User: The target is the chemotaxis response regulator CheY from Tistlia consotensis.

Target sequence: MNEVAVVIADDDESQRREIAEFLDRLGVSHAEACDGGEAKKLFTEMQPKIVLLDMNMPKIDGVEAFRWMREQDSRAKIILMSGYMNRVREANESELGAFAVVEKPIPLRTLGQFIKNVLSGRVPA

Starting minibinder: MIRIRRVKREEAGRIIEKLEEFAKENPEAKFYTDPYEDTVYIMLNDHPALHKLFEEVLEEVRKELQ

The predicted pose of the binder on its target:
């Protein structure tokens, strides 16, 4: 069984690769998914502590994938990546009860430090 | 939920000032800033009133800068 710390679920190949390369530089193990179906499969197979989840993946929306993963293992910390930060989108995303949401474009330095703190158990609720 | 938001450096001053004022009266509300080039990333802890304040101040600042 190959476990990873982070699963990256994002249909934007350029953004997904950029995040993956940054996590490589930080020494953080990861796996990549380009849609919700792959994300669910990797979640089960790799047992990640963190999932970076894009809210608009093709074929399976991010909300469906989020709820499925939460039902499987409530211990994983799901971080939403969102390109729209208006009141309607914010309210919908808050109702999901994810661990965190990060506004796009993704701030690699800030996100990387946040991920490392979460993995070490140093992020207060 | 925790929110990592992004603003322009010219927008950040007033936002940070208001968040600091709020945090003085609301010790459970916490935020952190990470300036980078022409932007500032602001991390807001899981505090709904803090989130609402952030959005209201941001709207005000953006209207004034247009």
């Amino acid at each position: 069984m190959n476990e990873v710390a982070v699963v990256i679920a994002d249909d934007d190949e350029s953004q997904r690769r950029e995040i993956a390369e940054f996590l490589d530089r930080l020494g953080v193990s990861h796996a990549e998914a380009c849609d919700g179906g792959e994300a669910k499969k990797l979640f089960t197979e790799m047992q990640p502590k963190i999932v970076l989840l894009d809210m608009n993946m093709p074929k399976i929306d991010g909300v469906e994938a989020f709820r499925w993963m939460r039902e499987q293992d409530s211990r994983a910390k799901i971080i939403l990546m969102s390109g729209y930060m208006n009141r309607v989108r914010e309210a919908n995303e808050s109702e999901l009860g994810a661990f965190a949401v990060v506004e796009k474009p993704i701030p690699l330095r800030t996100l990387g430090q946040f991920i490392k703190n979460v993995l070490s158990g140093r992020v207060p609720a | 939920m925790i929110r990592i938001r992004r603003v322009k450096r010219e927008e950040a001053g007033r936002i940070i000032e208001k968040l600091e004022e709020f945090a003085k009266e609301n010790p459970e509300a916490k935020f952190y800033t990470d300036p980078y080039e022409d932007t500032v990333y602001i991390m807001l802890n899981d505090h709904p009133a803090l989130h609402k304040l952030f959005e209201e101040v941001l709207e005000e600042v953006r209207k004034e800068l247009q």

Expert: All structures and outcomes discussed here are computed predictions, not experimental measurements.

User: With the starting design as the reference, the first candidate changes binder Asp34 to Tyr. This second-strand aspartate forms a salt bridge with target Arg109 and a hydrogen bond to Thr110. What is the effect?

Expert: Very unfavourable: predicted binding suffers greatly, and the binder has no reliable placement on the target. A bulky, neutral ring probably cannot replace a small carboxylate paired with arginine.

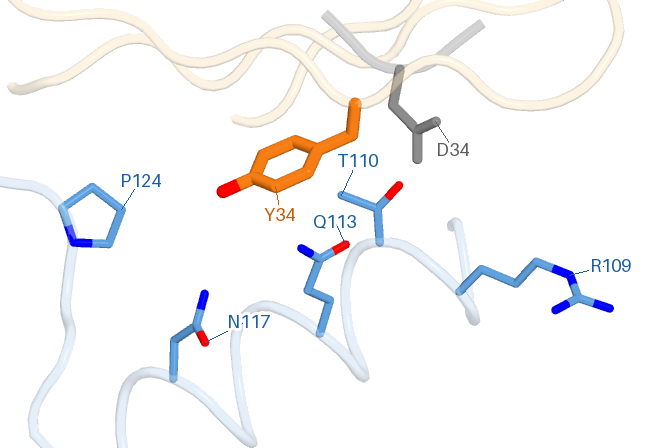
Binder Asp34 to Tyr near target Arg109 and Thr110, with the old side chain gray, the new one orange and target residues blue. These views use one predicted model apiece and draw its polar contacts as dashes; the text goes by what most predictions agree on, which may be fewer bonds.

User: Binder Arg5, in the first strand, lies against target Met85 and Glu103 and forms a salt bridge with the latter. Would you keep Arg5 to Tyr or drop it?

Expert: Drop it; binding is expected to suffer. Tyrosine still meets target Met85 but loses Glu103, and binder Glu55 loses contact with target Glu90. The missing charge pair is the likely cost.

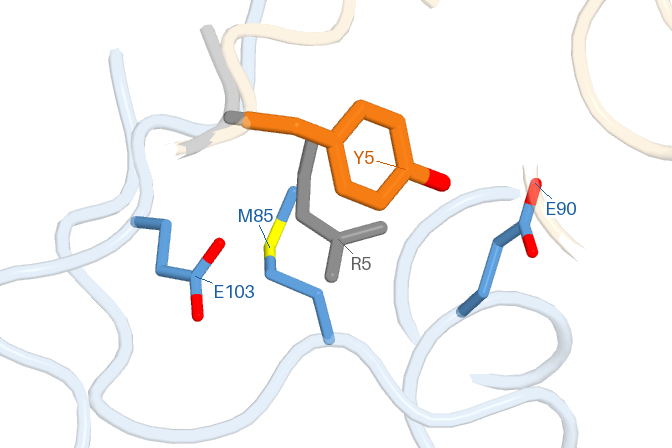
Binder Arg5 to Tyr, with target Met85, Glu90 and Glu103.

User: Binder Pro35, in the second strand, hydrogen-bonds through its backbone to target Arg109, while binder Glu59, in the second helix, pairs with target Arg87. What is expected of Pro35 to Leu with Glu59 to His?

Expert: Binding is likely much impaired relative to the reference, and no dependable complex emerges. Losing proline's rigidity or the salt bridge could contribute, but this candidate cannot separate the two.

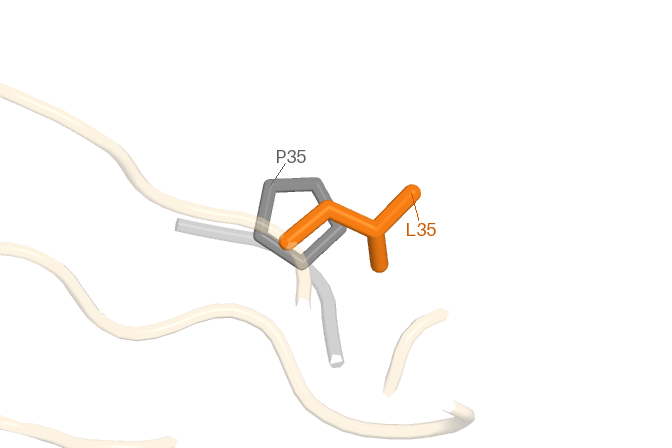
Binder Pro35 to Leu, with no target residue near enough to draw.

User: Characterise Arg5 to Leu together with Asp34 to Trp. The original binder residues form salt bridges with target Glu103 and Arg109, respectively.

Expert: Strongly unfavourable: modelled binding falls sharply, leaving the bound arrangement uncertain. Both replacements are hydrophobic, so the loss of charge pairing is a plausible cause, though each mutation's share is unknown.

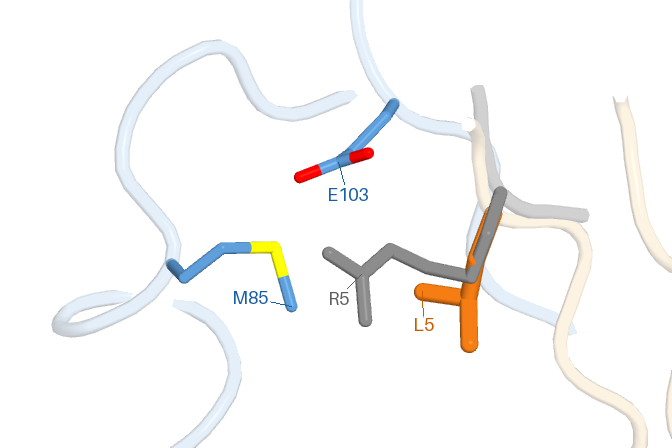
Binder Arg5 to Leu beside target Met85 and Glu103.

User: Binder Ile2, in the first strand, makes backbone hydrogen bonds with target Phe99 and Val101 and nestles against Phe99, Ala100 and Phe114. Would you keep Ile2 to Leu?

Expert: Drop it; predicted binding is far worse, with no trustworthy fit. Isoleucine branches next to the backbone and suits a strand, which may matter, but the contacts do not explain so large a loss.

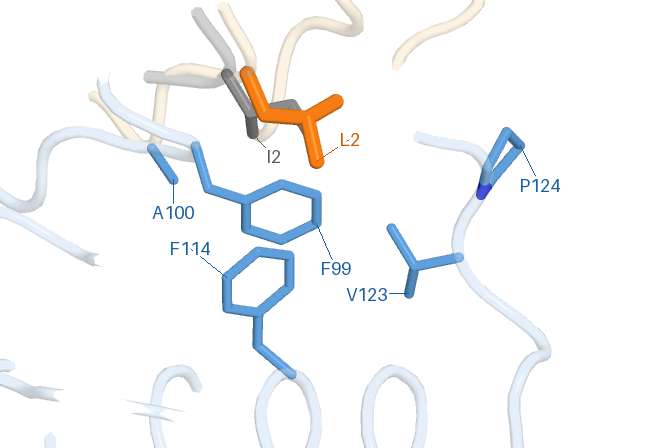
Binder Ile2 to Leu among target Phe99, Ala100 and Phe114.

User: Report the expected outcome of Arg6 to Lys. This first-strand binder arginine rests on target Pro105, and its backbone hydrogen-bonds to Glu103.

Expert: Binding is likely severely impaired relative to the reference, and the binder's position becomes unclear. Lysine preserves the charge, so arginine's reach or its flat, hydrogen-bonding guanidinium group may be what counts.

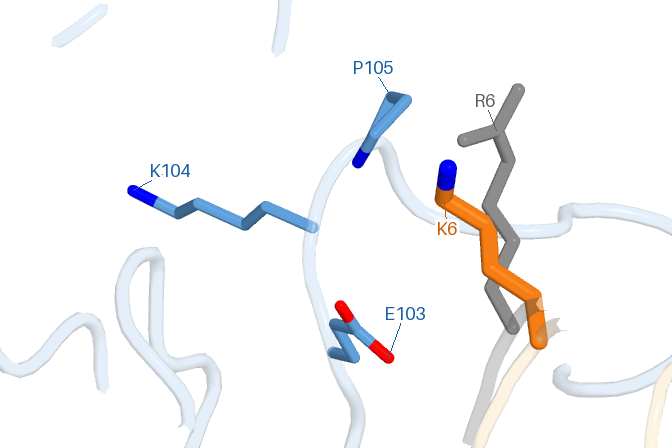
Binder Arg6 to Lys, with target Glu103, Lys104 and Pro105.

User: Binder Ile4, in the first strand, pairs its backbone with target Val101 and Glu103 and presses against Val102 and Phe114. Binder His51, in the second helix, has no lasting target contact. What is the effect of Ile4 to Met with His51 to Lys?

Expert: Very unfavourable: computed binding suffers heavily, and no convincing arrangement appears. Flexible methionine may fit the hydrophobic patch less well than isoleucine, but the lysine cannot be ruled out.

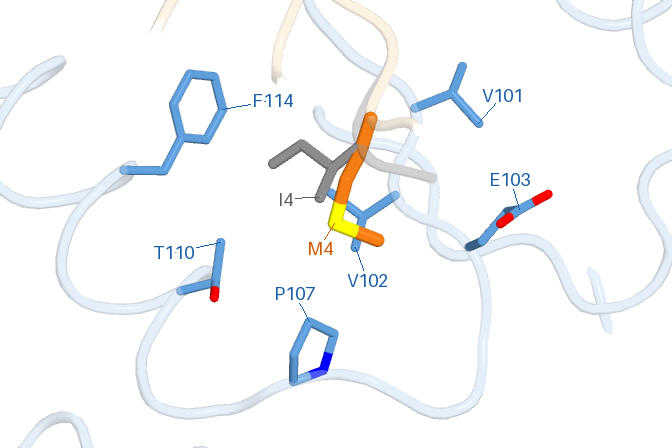
Binder Ile4 to Met, with target Val101, Val102, Glu103 and Phe114.

User: Would you keep Arg6 to Lys combined with Tyr36 to Glu? Binder Arg6 contacts target Glu103 and Pro105, and binder Tyr36, in a loop, only grazes target Arg109.

Expert: Drop it; predicted binding suffers greatly, again without a settled complex. The lysine does that alone, so this says little about the glutamate except that it offers no rescue.

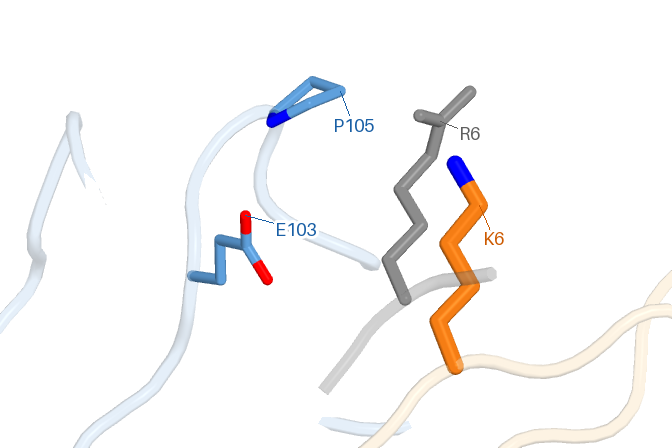
Binder Arg6 to Lys beside target Glu103 and Pro105.

User: What is expected of Glu59 to Gln? This binder glutamate forms the salt bridge with target Arg87.

Expert: Binding is likely comparable to the reference, which stays unchanged. Glutamine makes no persistent target contact, so the bridge appears dispensable. That casts suspicion on Pro35 to Leu in the earlier pair, although histidine at position 59 could have its own cost.

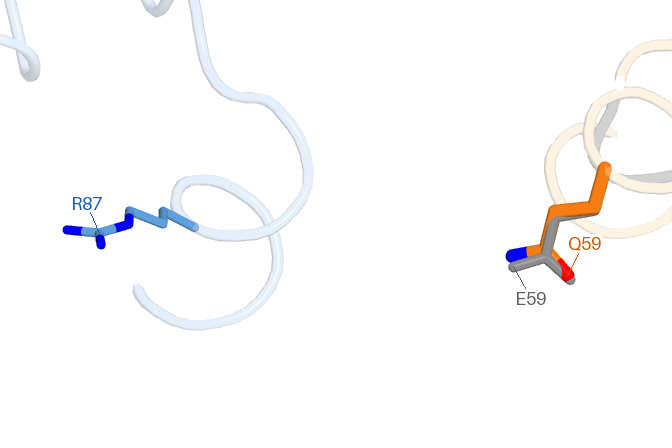
Binder Glu59 to Gln, with target Arg87.

User: Binder Met1, just before the first strand, touches target Glu93, Ser94, Ala98, Ala100 and Val101. Characterise Met1 to Pro.

Expert: Favourable: predicted binding improves, and this candidate becomes the reference. Proline retains contact with target Ser94, Ala100 and Val101, while binder Arg3 switches its salt bridge from target Glu90 to Glu93. Proline touches less of the target, so the benefit may come from its ring stiffening the start of the strand.

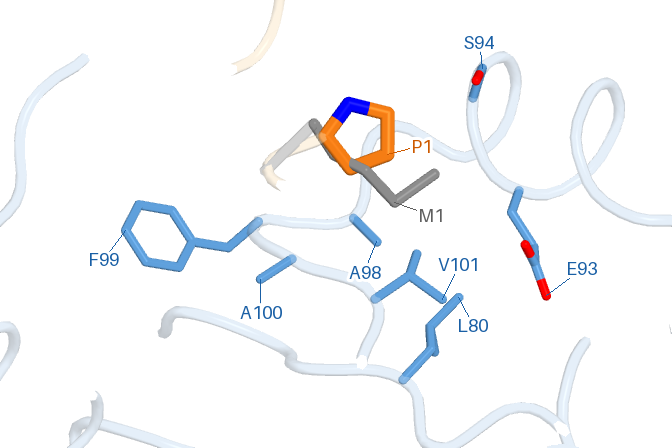
Binder Met1 to Pro near target Glu93, Ser94, Ala98, Ala100 and Val101.

User: Binder Tyr41, in the third strand, leans on target Pro107. Would you keep Tyr41 to Ile?

Expert: Keep it; modelled binding improves greatly, making this the new reference. Isoleucine meets both target Pro107 and Thr110. Binder Arg6 gains a hydrogen bond to the backbone of target Pro105, and binder Tyr36 now touches target Pro107 and bonds to the backbone of Leu108. Meanwhile, binder Pro1 leaves target Ser94, and binder Arg3 leaves target Glu90. The smaller, branched side chain probably lets the binder settle closer around target Pro107.

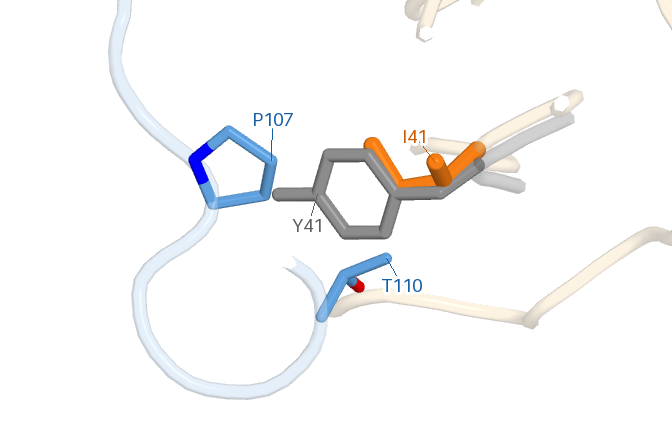
Binder Tyr41 to Ile, with target Pro107 and Thr110.

User: In this reference, binder Arg3 in the first strand forms a salt bridge with target Glu95. Binder Tyr36 contacts target Pro107 and Arg109 and bonds to the backbone of Leu108. Report the expected outcome of Arg3 to Leu with Tyr36 to Glu.

Expert: Binding is likely improved, and both mutations enter the reference. Leucine sits against target Val101, glutamate only brushes target Pro107, and binder Pro1 loses target Ala98. A hydrophobic contact may serve better than a salt bridge whose partner keeps changing, and glutamate may suit the positive charge of nearby target Arg109. Neither mutation can be credited alone.

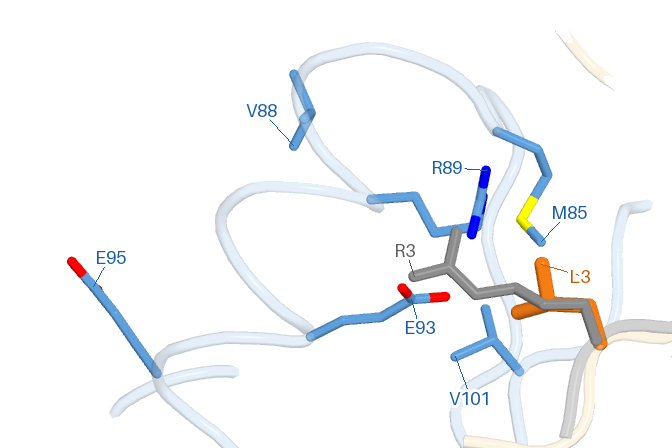
Binder Arg3 to Leu, with target Met85, Glu93, Glu95 and Val101.

User: Binder Pro1 now rests against target Ala100 and Val101. What is the effect of Pro1 to Lys?

Expert: Unfavourable: computed binding suffers. Lysine hydrogen-bonds to target Ser94 and keeps Val101 but loses Ala100, and binder Asn45 loses its hydrogen bond to the backbone of target Ala125. The new bond apparently does not make up for those losses and the added flexibility.

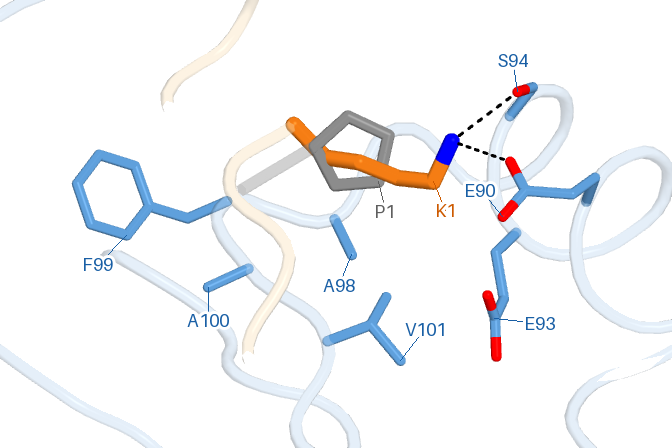
Binder Pro1 to Lys near target Ser94, Ala100 and Val101.

User: Would you keep Ile2 to Ala? Binder Ile2 still pairs its backbone with target Phe99 and Val101 and lies against Phe99, Ala100 and Phe114.

Expert: Drop it; binding is expected to suffer. Alanine preserves the backbone bonds and the contact with target Ala100, but no longer packs against either phenylalanine. Binder Asn45 also loses target Ala125. Strand pairing seems to need hydrophobic bulk alongside it, although the leucine result suggests that shape matters too.

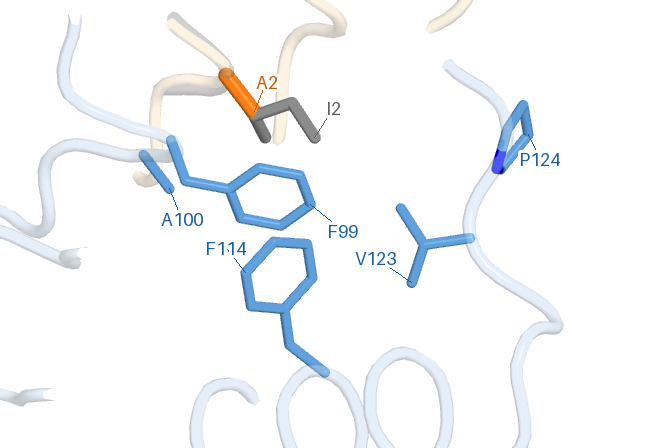
Binder Ile2 to Ala among target Phe99, Ala100 and Phe114.

User: What is expected of Pro1 to Arg with Pro35 to Gln? Binder Pro1 touches target Ala100 and Val101, and the backbone of binder Pro35 bonds to target Arg109.

Expert: Binding is likely impaired relative to the reference. Arginine forms a salt bridge with target Glu90, bonds to its backbone and touches Ser94 and Val101, but loses Ala100. Glutamine preserves the backbone bond to target Arg109, while binder Arg6 and Glu36 gain packing against target Glu103 and Pro107, respectively. These added contacts do not explain the decline; lost rigidity at either proline might.

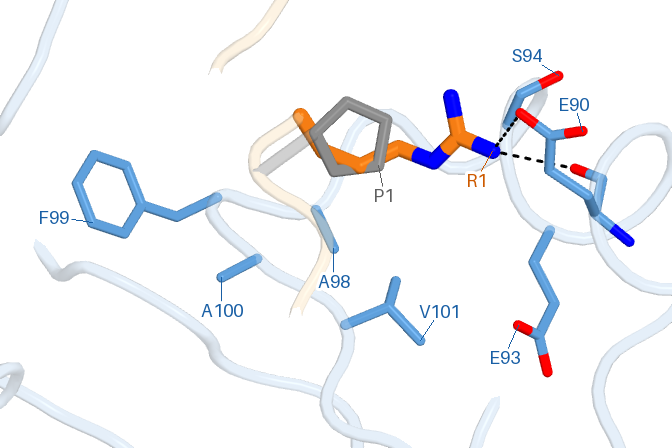
Binder Pro1 to Arg, with target Glu90, Ser94, Ala100 and Val101.

User: Characterise Pro1 to Met, which restores the binder's original residue where proline meets target Ala100 and Val101.

Expert: Unfavourable: predicted binding suffers. Methionine spreads across target Glu90, Glu93, Ser94, Ala98 and Val101, and binder His51 gains a hydrogen bond to target Glu90. Again, a compact, rigid residue seems more useful here than a long one with wider reach.

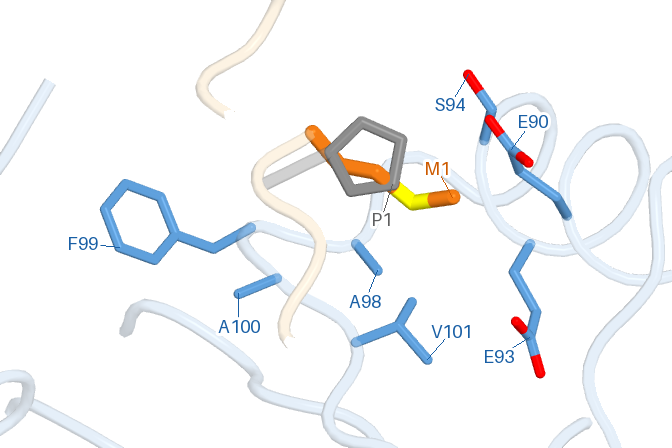
Binder Pro1 to Met near target Glu90, Glu93, Ser94, Ala98 and Val101.

User: Which design is best overall, and what does this target want from a binder?

Expert: The best carries Met1 to Pro, Arg3 to Leu, Tyr36 to Glu and Tyr41 to Ile. Its predicted binding is far better than that of the starting design, and its interface is modelled with confidence.

Final sequence: PILIRRVKREEAGRIIEKLEEFAKENPEAKFYTDPEEDTVIIMLNDHPALHKLFEEVLEEVRKELQ

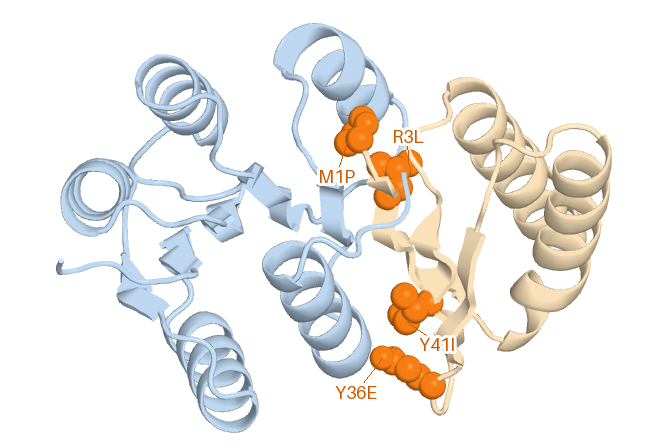
The whole final complex, with the target pale blue, the binder pale orange and the side chains that differ from the start as orange spheres.

The predictions favour a binder strand that pairs with the target backbone at Phe99, Val101 and Glu103, with the branched, hydrophobic binder residues Ile2 and Ile4 joining Met43 against target Phe114. They favour a rigid proline at binder position 1 and a compact isoleucine at position 41, against target Pro107 and Thr110. Binder Leu3 and Glu36 are supported only as a pair.

Around that core, they favour positive binder Arg5 opposite target Glu103, negative binder Asp34 opposite target Arg109 and Thr110, and arginine specifically at binder position 6, beside target Pro105. Binder Pro35 is prudent to retain, though it is never changed alone, whereas the salt bridge from binder Glu59 appears optional.

The changes to avoid, by these predictions, are aromatic or hydrophobic replacements at binder positions 5 and 34, lysine at 6, a smaller or differently branched side chain at 2, and long, flexible residues at 1, even when they add contacts.